Student: Which surface does the nanobody cover on this alphaproteobacterial BolA family protein?

The target sequence is MNRAKRMETLIRNALSPTHLQVVDESARHAGHSGARPEGETHFKIVAVCPSFEGRGRAERHRVVYALLDQELRQGLHALSLDLASPSELGSPQSPQS

The starting nanobody is QVKLEESGGGLVQAGGSLRLSCAASERTDSIDSMAWFRQAPGAEREFVAVINLYIGSTYYADSVKGRFTISRDNAKVTVYLQMNNLKREDTAVYFCAVNLGEFYRSPADEYDYWGQGTQVTVSS

Predicted structure:
């Protein structure tokens, strides 16, 4: 199972997101000294989780970083998170990035 | 703009210890991690250690594992590098670095903000 699938599985099992996107962005960094031919070093995660209702951004980040700590140890170089609750998407207000 | 200020460098005998500090100019809602790099004369900057500011997890280059400890001050945006059992090969300018809003455990060319550097010289 590749890293994207492992992270997707961890997040789905722990947070039951209503929306989840795990994107390998390693090709966008192919000129950097950290880039590897097989990729799997740079990811963006977009997740909408009911469990984030009433939680601030710092708490949401802490939960997700804790879930993914093993991947961070094993070769994940960069991780960008966009974490929201369902009520933030059902509102005409734009969430802050 | 994030400004980073390193301190604590100096001259030390092999086997000795130093503690480096790096302070960021702002509270860090947008800084996920802070890293230490070093650069010896004629070499590229080399990763030393990084700490995740949300969960406190640490990661080290193999060359310093067991000798160096990165830590954070929970009350300030400040990280420390405790360097024990220093060797001549540890002689370098040490830099702290951040990238806003992203965790990096990675090569120097992926970091946007750098401190001025502090010199560590290990004599025999």
């Amino acid at each position: 199972m590749n890293r994207a699938k492992r992270m997707e599985t961890l997040i789905r099992n722990a947070l039951s997101p209503t929306h989840l996107q795990v994107v390998d962005e390693s090709a966008r960094h192919a000129g950097h000294s950290g880039a590897r031919p097989e990729g799997e070093t740079h990811f963006k995660i977009v997740a909408v989780c009911p469990s984030f209702e009433g939680r601030g951004r710092a708490e949401r980040h802490r939960v997700v970083y804790a879930l993914l700590d093993q991947e961070l140890r094993q070769g994940l170089h960069a991780l960008s998170l966009d974490l929201a609750s369902p009520s933030e998407l059902g509102s005409p207000q734009s969430p802050q990035s | 703009q994030v400004k980073l200020e390193e301190s604590g460098g100096g001259l030390v005998q092999a086997g000795g210890s130093l503690r480096l500090s790096c302070a960021a100019s702002e509270r860090t809602d947008s800084i996920d991690s802070m890293a230490w790099f070093r650069q010896a004369p004629g070499a590229e900057r080399e990763f030393v250690a990084v700490i995740n500011l949300y969960i406190g997890s640490t990661y080290y280059a193999d060359s310093v594992k067991g000798r160096f400890t990165i830590s954070r001050d929970n009350a300030k945006v400040t990280v420390y590098l405790q360097m024990n059992n220093l060797k001549r090969e540890d002689t370098a300018v040490y830099f702290c670095a951040v990238n806003l809003g992203e965790f990096y455990r990675s090569p120097a060319d992926e970091y946007d903000y750098w401190g001025q550097g502090t010199q560590v010289t290990v004599s025999s």

Tutor: Numbering each chain sequentially, the binder's CDR1 and CDR2 meet the target's helical face around Y65. CDR3 runs along the target's strand at A78 to S80 and reaches toward H32 and H42. All structures and binding effects here come from computation rather than measurement.

Student: Can the first replacement, P107D in CDR3, be regarded as beneficial?

Tutor: No, it is predicted to be inconsequential, so the starting design remains the current lead. Proline rests against the target's S33 and G34, whereas aspartate only grazes S33. That packing seems to matter little.

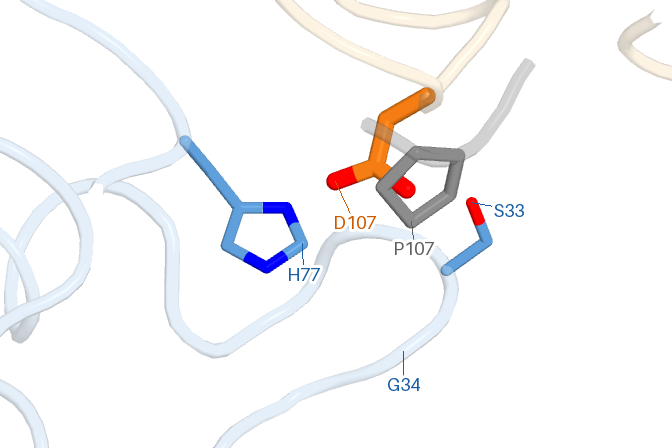
P107D near the target's S33, G34 and H77, with the old side chain gray, the new one orange and target residues blue. Dashes in these pictures mark polar contacts in a single prediction; the description keeps to bonds found in a majority of the models.

Student: Is G101K, also in CDR3, worse at binding than the current lead?

Tutor: Yes, it is predicted to be worse. Glycine just brushes the target's L79, and the lysine variant has no reliable bound arrangement. A long, charged side chain may not fit, or the loop may need glycine's flexibility.

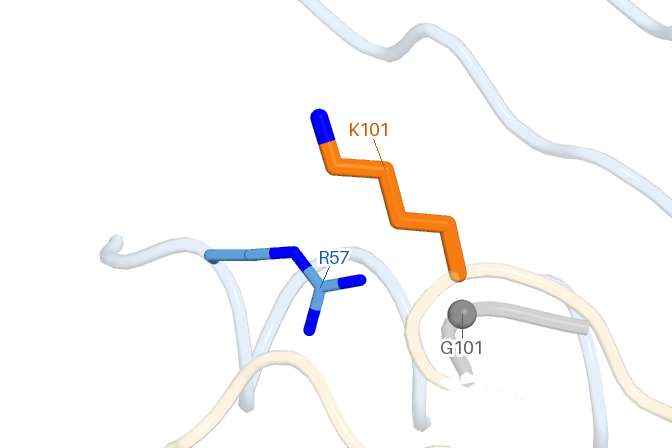
G101K with the target's R57.

Student: Tighter or looser binding after D32G in CDR1?

Tutor: Looser, by prediction. The aspartate hydrogen bonds to the target's Y65 and lies against it. Glycine has no side chain to do either, which may be why its complex is uncertain.

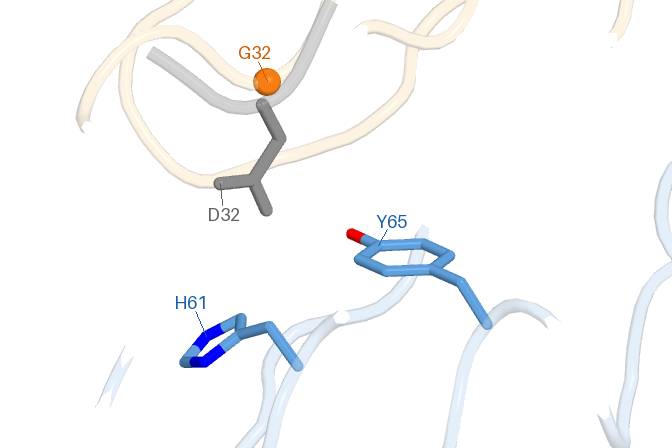
D32G with the target's H61 and Y65.

Student: With Y54D in CDR2, would you call the binder stronger or weaker?

Tutor: Weaker, as modelled. Tyrosine covers the target's A58, H61, R62 and Y65, while the aspartate variant cannot be placed with confidence. A short, charged group is probably a poor cover for that patch, even with arginine nearby.

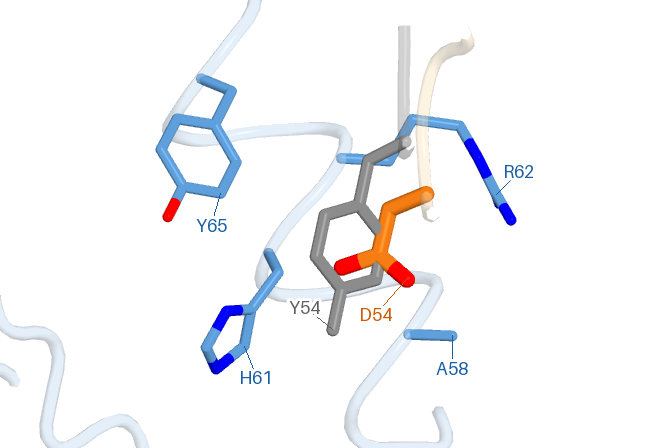
Y54D with the target's A58, H61, R62 and Y65.

Student: Does binding get worse or better with Y54L?

Tutor: Better, the prediction says, and this becomes the current lead. Leucine gives up the target's A58 but keeps H61, R62 and Y65, and its backbone hydrogen bonds to R62. The binder's D32 also gains a hydrogen bond to the target's H61. I infer that a compact hydrophobic side chain lets both loops settle against the helix.

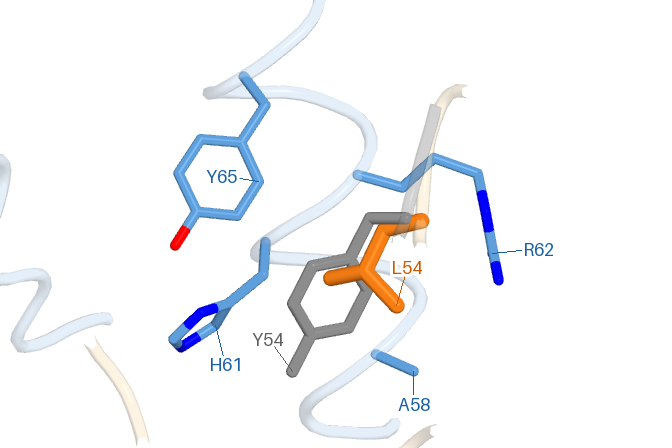
Y54L with the target's A58, H61, R62 and Y65.

Student: Is E102D in CDR3 beneficial for engaging the target?

Tutor: No, it is predicted to be highly detrimental. Glutamate lies against the target's S80, and with aspartate no dependable pose emerges. The charge is unchanged, so reach may matter, though that one contact hardly explains so large a loss.

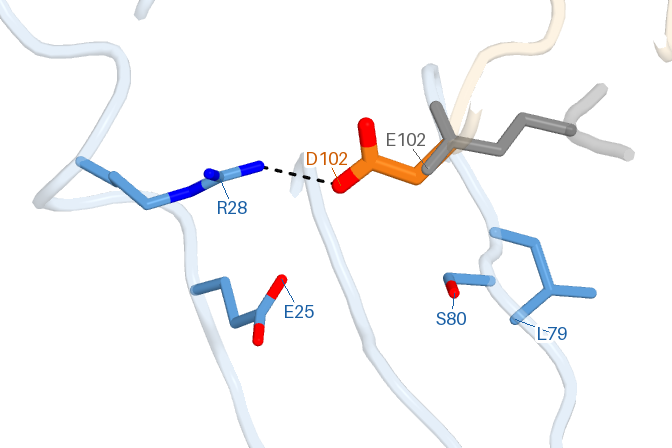
E102D with the target's E25, R28, L79 and S80.

Student: Does S106L bind worse than the current lead?

Tutor: Yes, far worse in the model. This CDR3 serine only skims the target's H77, and the leucine variant's placement is unresolved. There may be no room for a bulky side chain here.

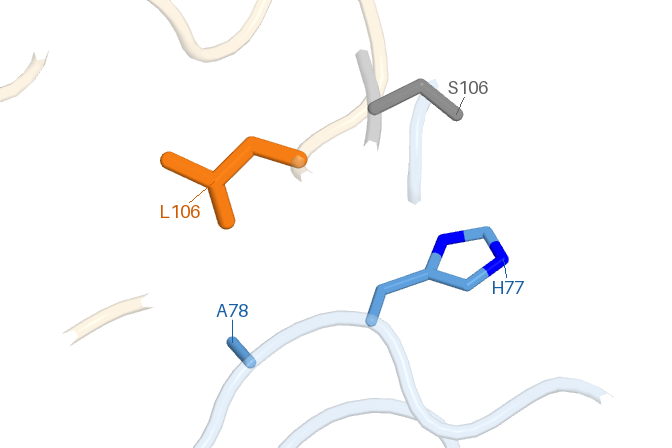
S106L with the target's H77 and A78.

Student: Tighter or looser after Y104R in CDR3?

Tutor: Tighter, by prediction, so it joins Y54L in the current lead. Arginine sits against the target's A78 just as tyrosine does, presumably using its hydrocarbon stem. Next door, the backbone of the binder's F103 gains a hydrogen bond to the target's Y65. The benefit may come from how the loop sits, since no new salt bridge appears.

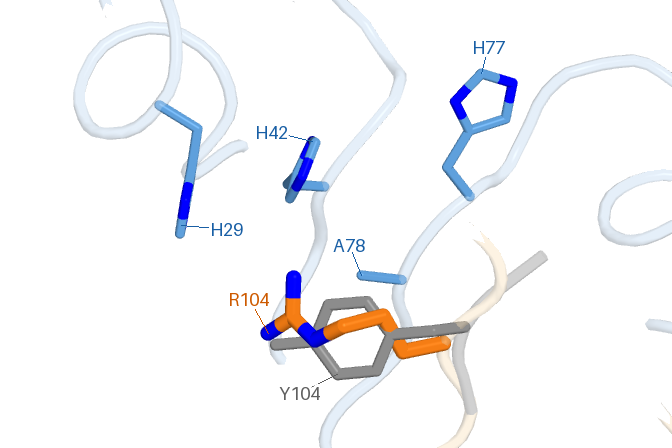
Y104R with the target's H29, H42, H77 and A78.

Student: Would R105L make a stronger or weaker binder?

Tutor: A much weaker one is expected. This CDR3 arginine hydrogen bonds to the backbone of the target's L72, and its own backbone pairs with that of the target's H77. Leucine's side chain cannot hydrogen bond, which may explain why no convincing complex forms.

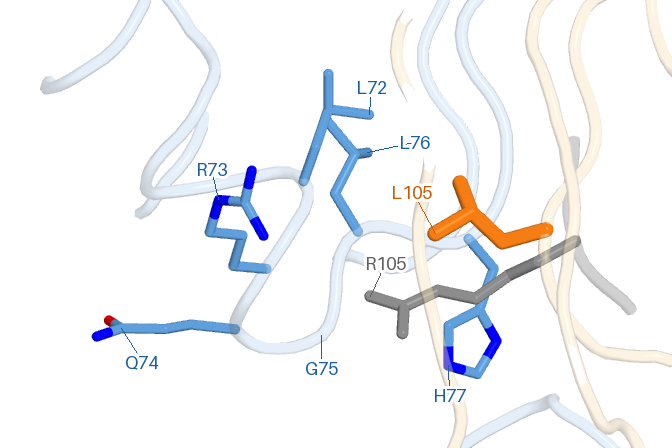
R105L with the target's L72 through H77.

Student: Does binding get worse or better with E110S in CDR3?

Tutor: Worse, according to the model. In the current lead, glutamate hydrogen bonds to the target's H29, H32 and H42, and nestles against the first two. Serine, probably too short, holds no lasting contact. In CDR2, the binder's N52 also loses its packing on the target's Y65, and its S57 loses a hydrogen bond to the target's D69.

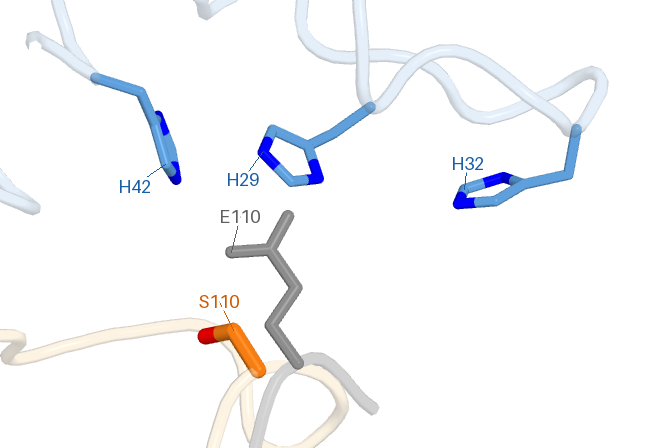
E110S with the target's H29, H32 and H42.

Student: Can S106G be considered beneficial?

Tutor: Yes, it is predicted to be beneficial, and joins Y54L/Y104R in the current lead. Serine grazes the target's H42 and H77, glycine makes no persistent contact, and the bond from the binder's S57 to the target's D69 disappears. The contacts therefore don't explain the gain. Given the leucine result, I suspect the loop benefits from less bulk or more backbone freedom.

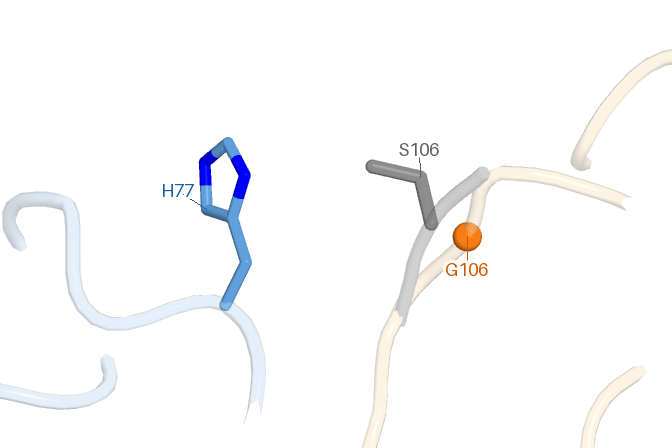
S106G with the target's H77.

Student: Is R105D worse at binding than the current lead?

Tutor: Yes, the prediction is worse. Aspartate keeps the backbone pairing and packing with the target's H77 and adds another hydrogen bond to it, while the binder's S57 regains its bond to the target's D69. But the bond to the target's L72 backbone is gone. Arginine's long reach and hydrogen bond donors apparently outweigh those gains.

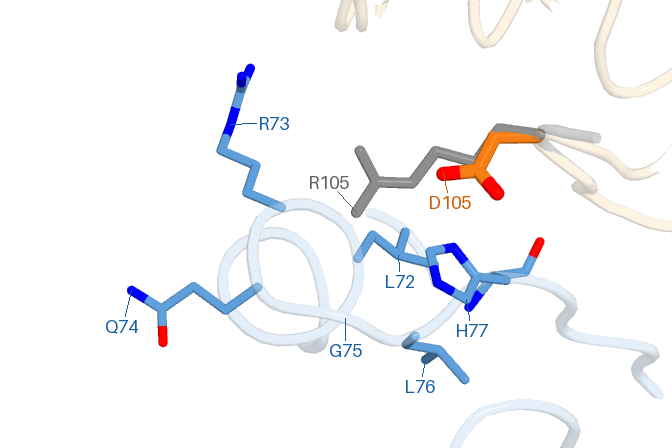
R105D with the target's L72 through H77.

Student: Tighter or looser after S57R in CDR2?

Tutor: Neither, really, in the model, so the current lead keeps serine. Serine scarcely meets the target's D69, whereas arginine forms a salt bridge with it. Arginine also presses against the target's R73, bringing two positive charges together, so attraction and repulsion may cancel.

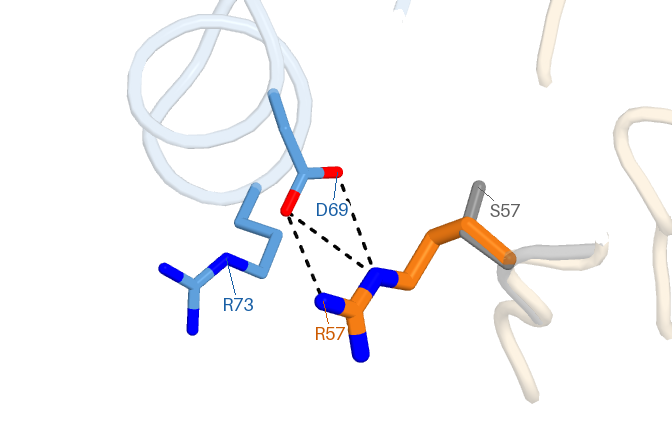
S57R with the target's D69 and R73.

Student: Would you call the D32V variant stronger or weaker?

Tutor: Much weaker, as computed. By this round the binder's aspartate has a salt bridge with the target's R57, hydrogen bonds to H61 and Y65, and packing on Y65. Valine yields no trustworthy pose. It offers some bulk, but the polar network is probably what counts.

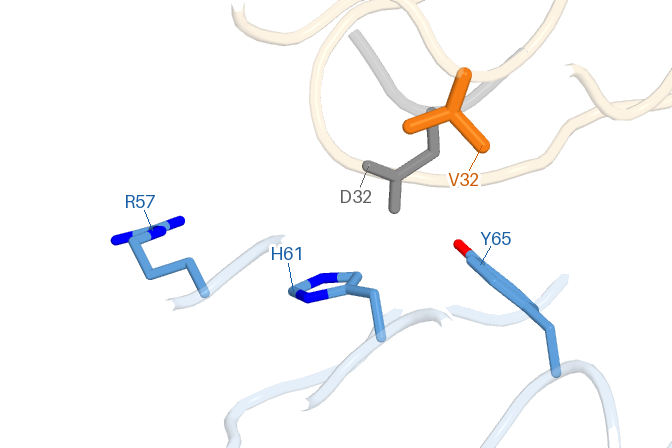
D32V with the target's R57, H61 and Y65.

Student: Does binding get worse or better with D109E in CDR3?

Tutor: Most likely neither, the prediction suggests, and the current lead stands. Aspartate hydrogen bonds to the target's H32 and rests on it, while the longer glutamate finds no stable partner. That contact appears dispensable.

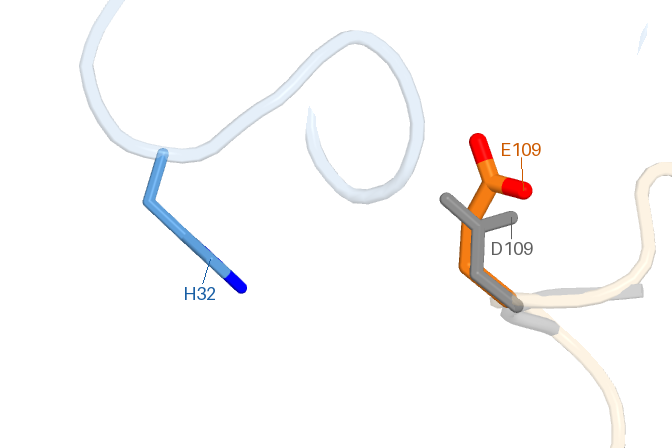
D109E with the target's H32.

Student: Is R105F beneficial?

Tutor: No, it is predicted to be very detrimental. Arginine's links to the target's L72 and H77 give way to an uncertain complex. Like leucine, phenylalanine supplies bulk without side-chain hydrogen bonds, and both fare badly, which points to a need for polar chemistry.

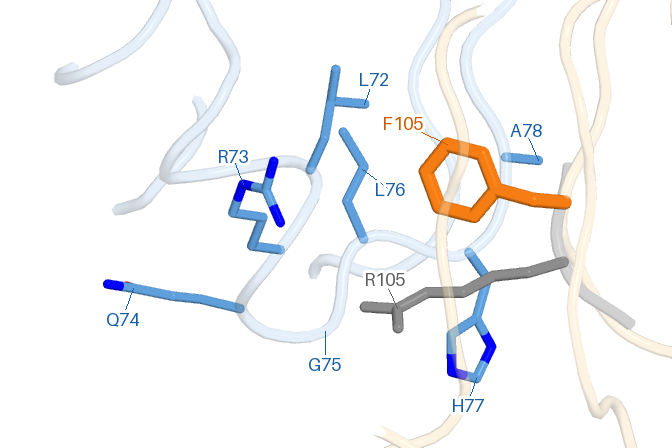
R105F with the target's L72 through A78.

Student: Does E110H bind worse than the current lead?

Tutor: Yes, far worse by prediction. Histidine keeps a hydrogen bond and packing with the target's H29, but loses H32 and H42. Neither it nor serine bridges the target's histidines, a job that seems to need a carboxylate on a flexible arm.

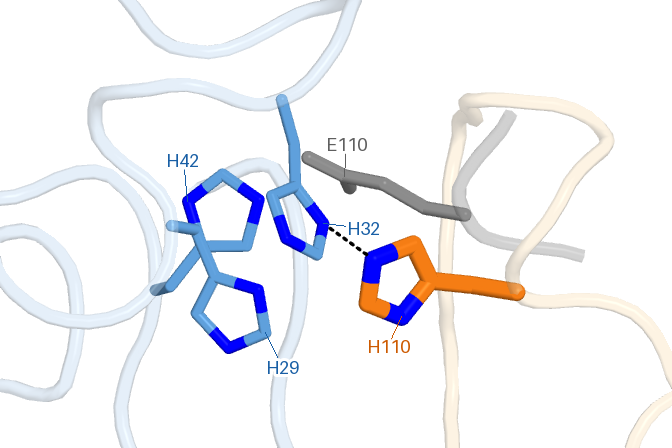
E110H with the target's H29, H32 and H42.

Student: Tighter or looser after D32K?

Tutor: Far looser, as modelled. Aspartate engages the target's R57, H61 and Y65, but the lysine variant has no credible placement. Its positive charge would probably repel that arginine. Since glycine and valine also lose, the acidic group itself seems important.

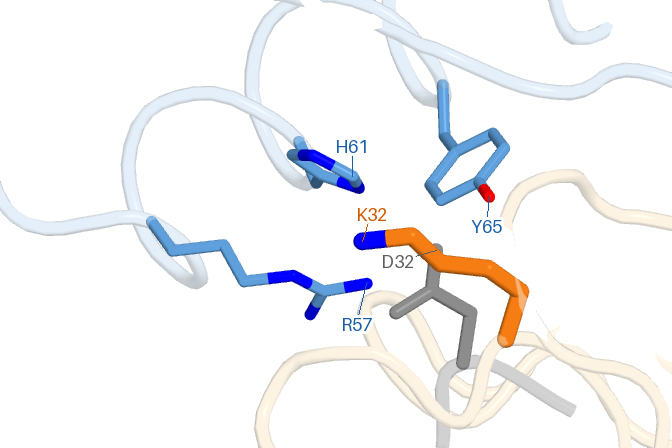
D32K laid onto the earlier design's pose, with the target's R57, H61 and Y65.

Student: Which design is best overall?

Tutor: The one carrying Y54L/Y104R/S106G. It is predicted to bind far better than the start, with moderate confidence in the modelled interface.

Its sequence is QVKLEESGGGLVQAGGSLRLSCAASERTDSIDSMAWFRQAPGAEREFVAVINLLIGSTYYADSVKGRFTISRDNAKVTVYLQMNNLKREDTAVYFCAVNLGEFRRGPADEYDYWGQGTQVTVSS

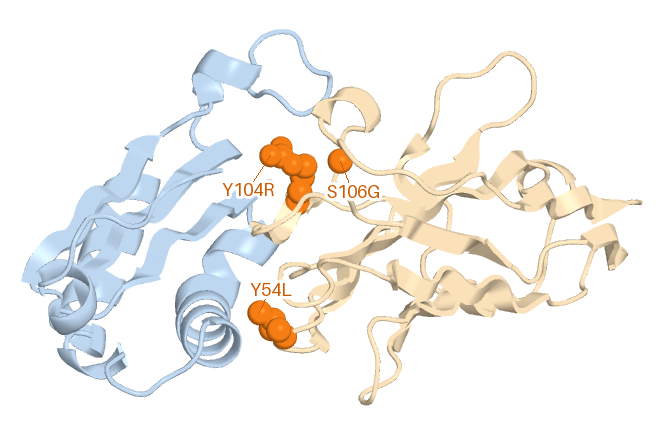
The final complex, with the target pale blue, the binder pale orange and side chains that differ from the start as orange spheres.

Student: So what does this target want from a binder?

Tutor: On the helical face, the predictions favor aspartate at binder position 32, facing the target's R57, H61 and Y65, and hydrophobic leucine at 54, covering H61, R62 and Y65. The binder's N52, I55 and F103 also pack around the target's Y65, and F103 pairs its backbone with the target's L79, though these three are never varied.

In CDR3, they favor glutamate at 102 against the target's S80, arginine at 104 over A78, arginine at 105 to engage the L72 and H77 backbones, and glutamate at 110 among H29, H32 and H42. Glycine is preferred at 101 and 106, while binder positions 57, 107 and 109 tolerate the replacements tried.

The predictions argue against removing the acid at 32 or 110, shortening it at 102, putting aspartate at 54, replacing arginine at 105, especially with a hydrophobic residue, and adding bulk at 101 or 106.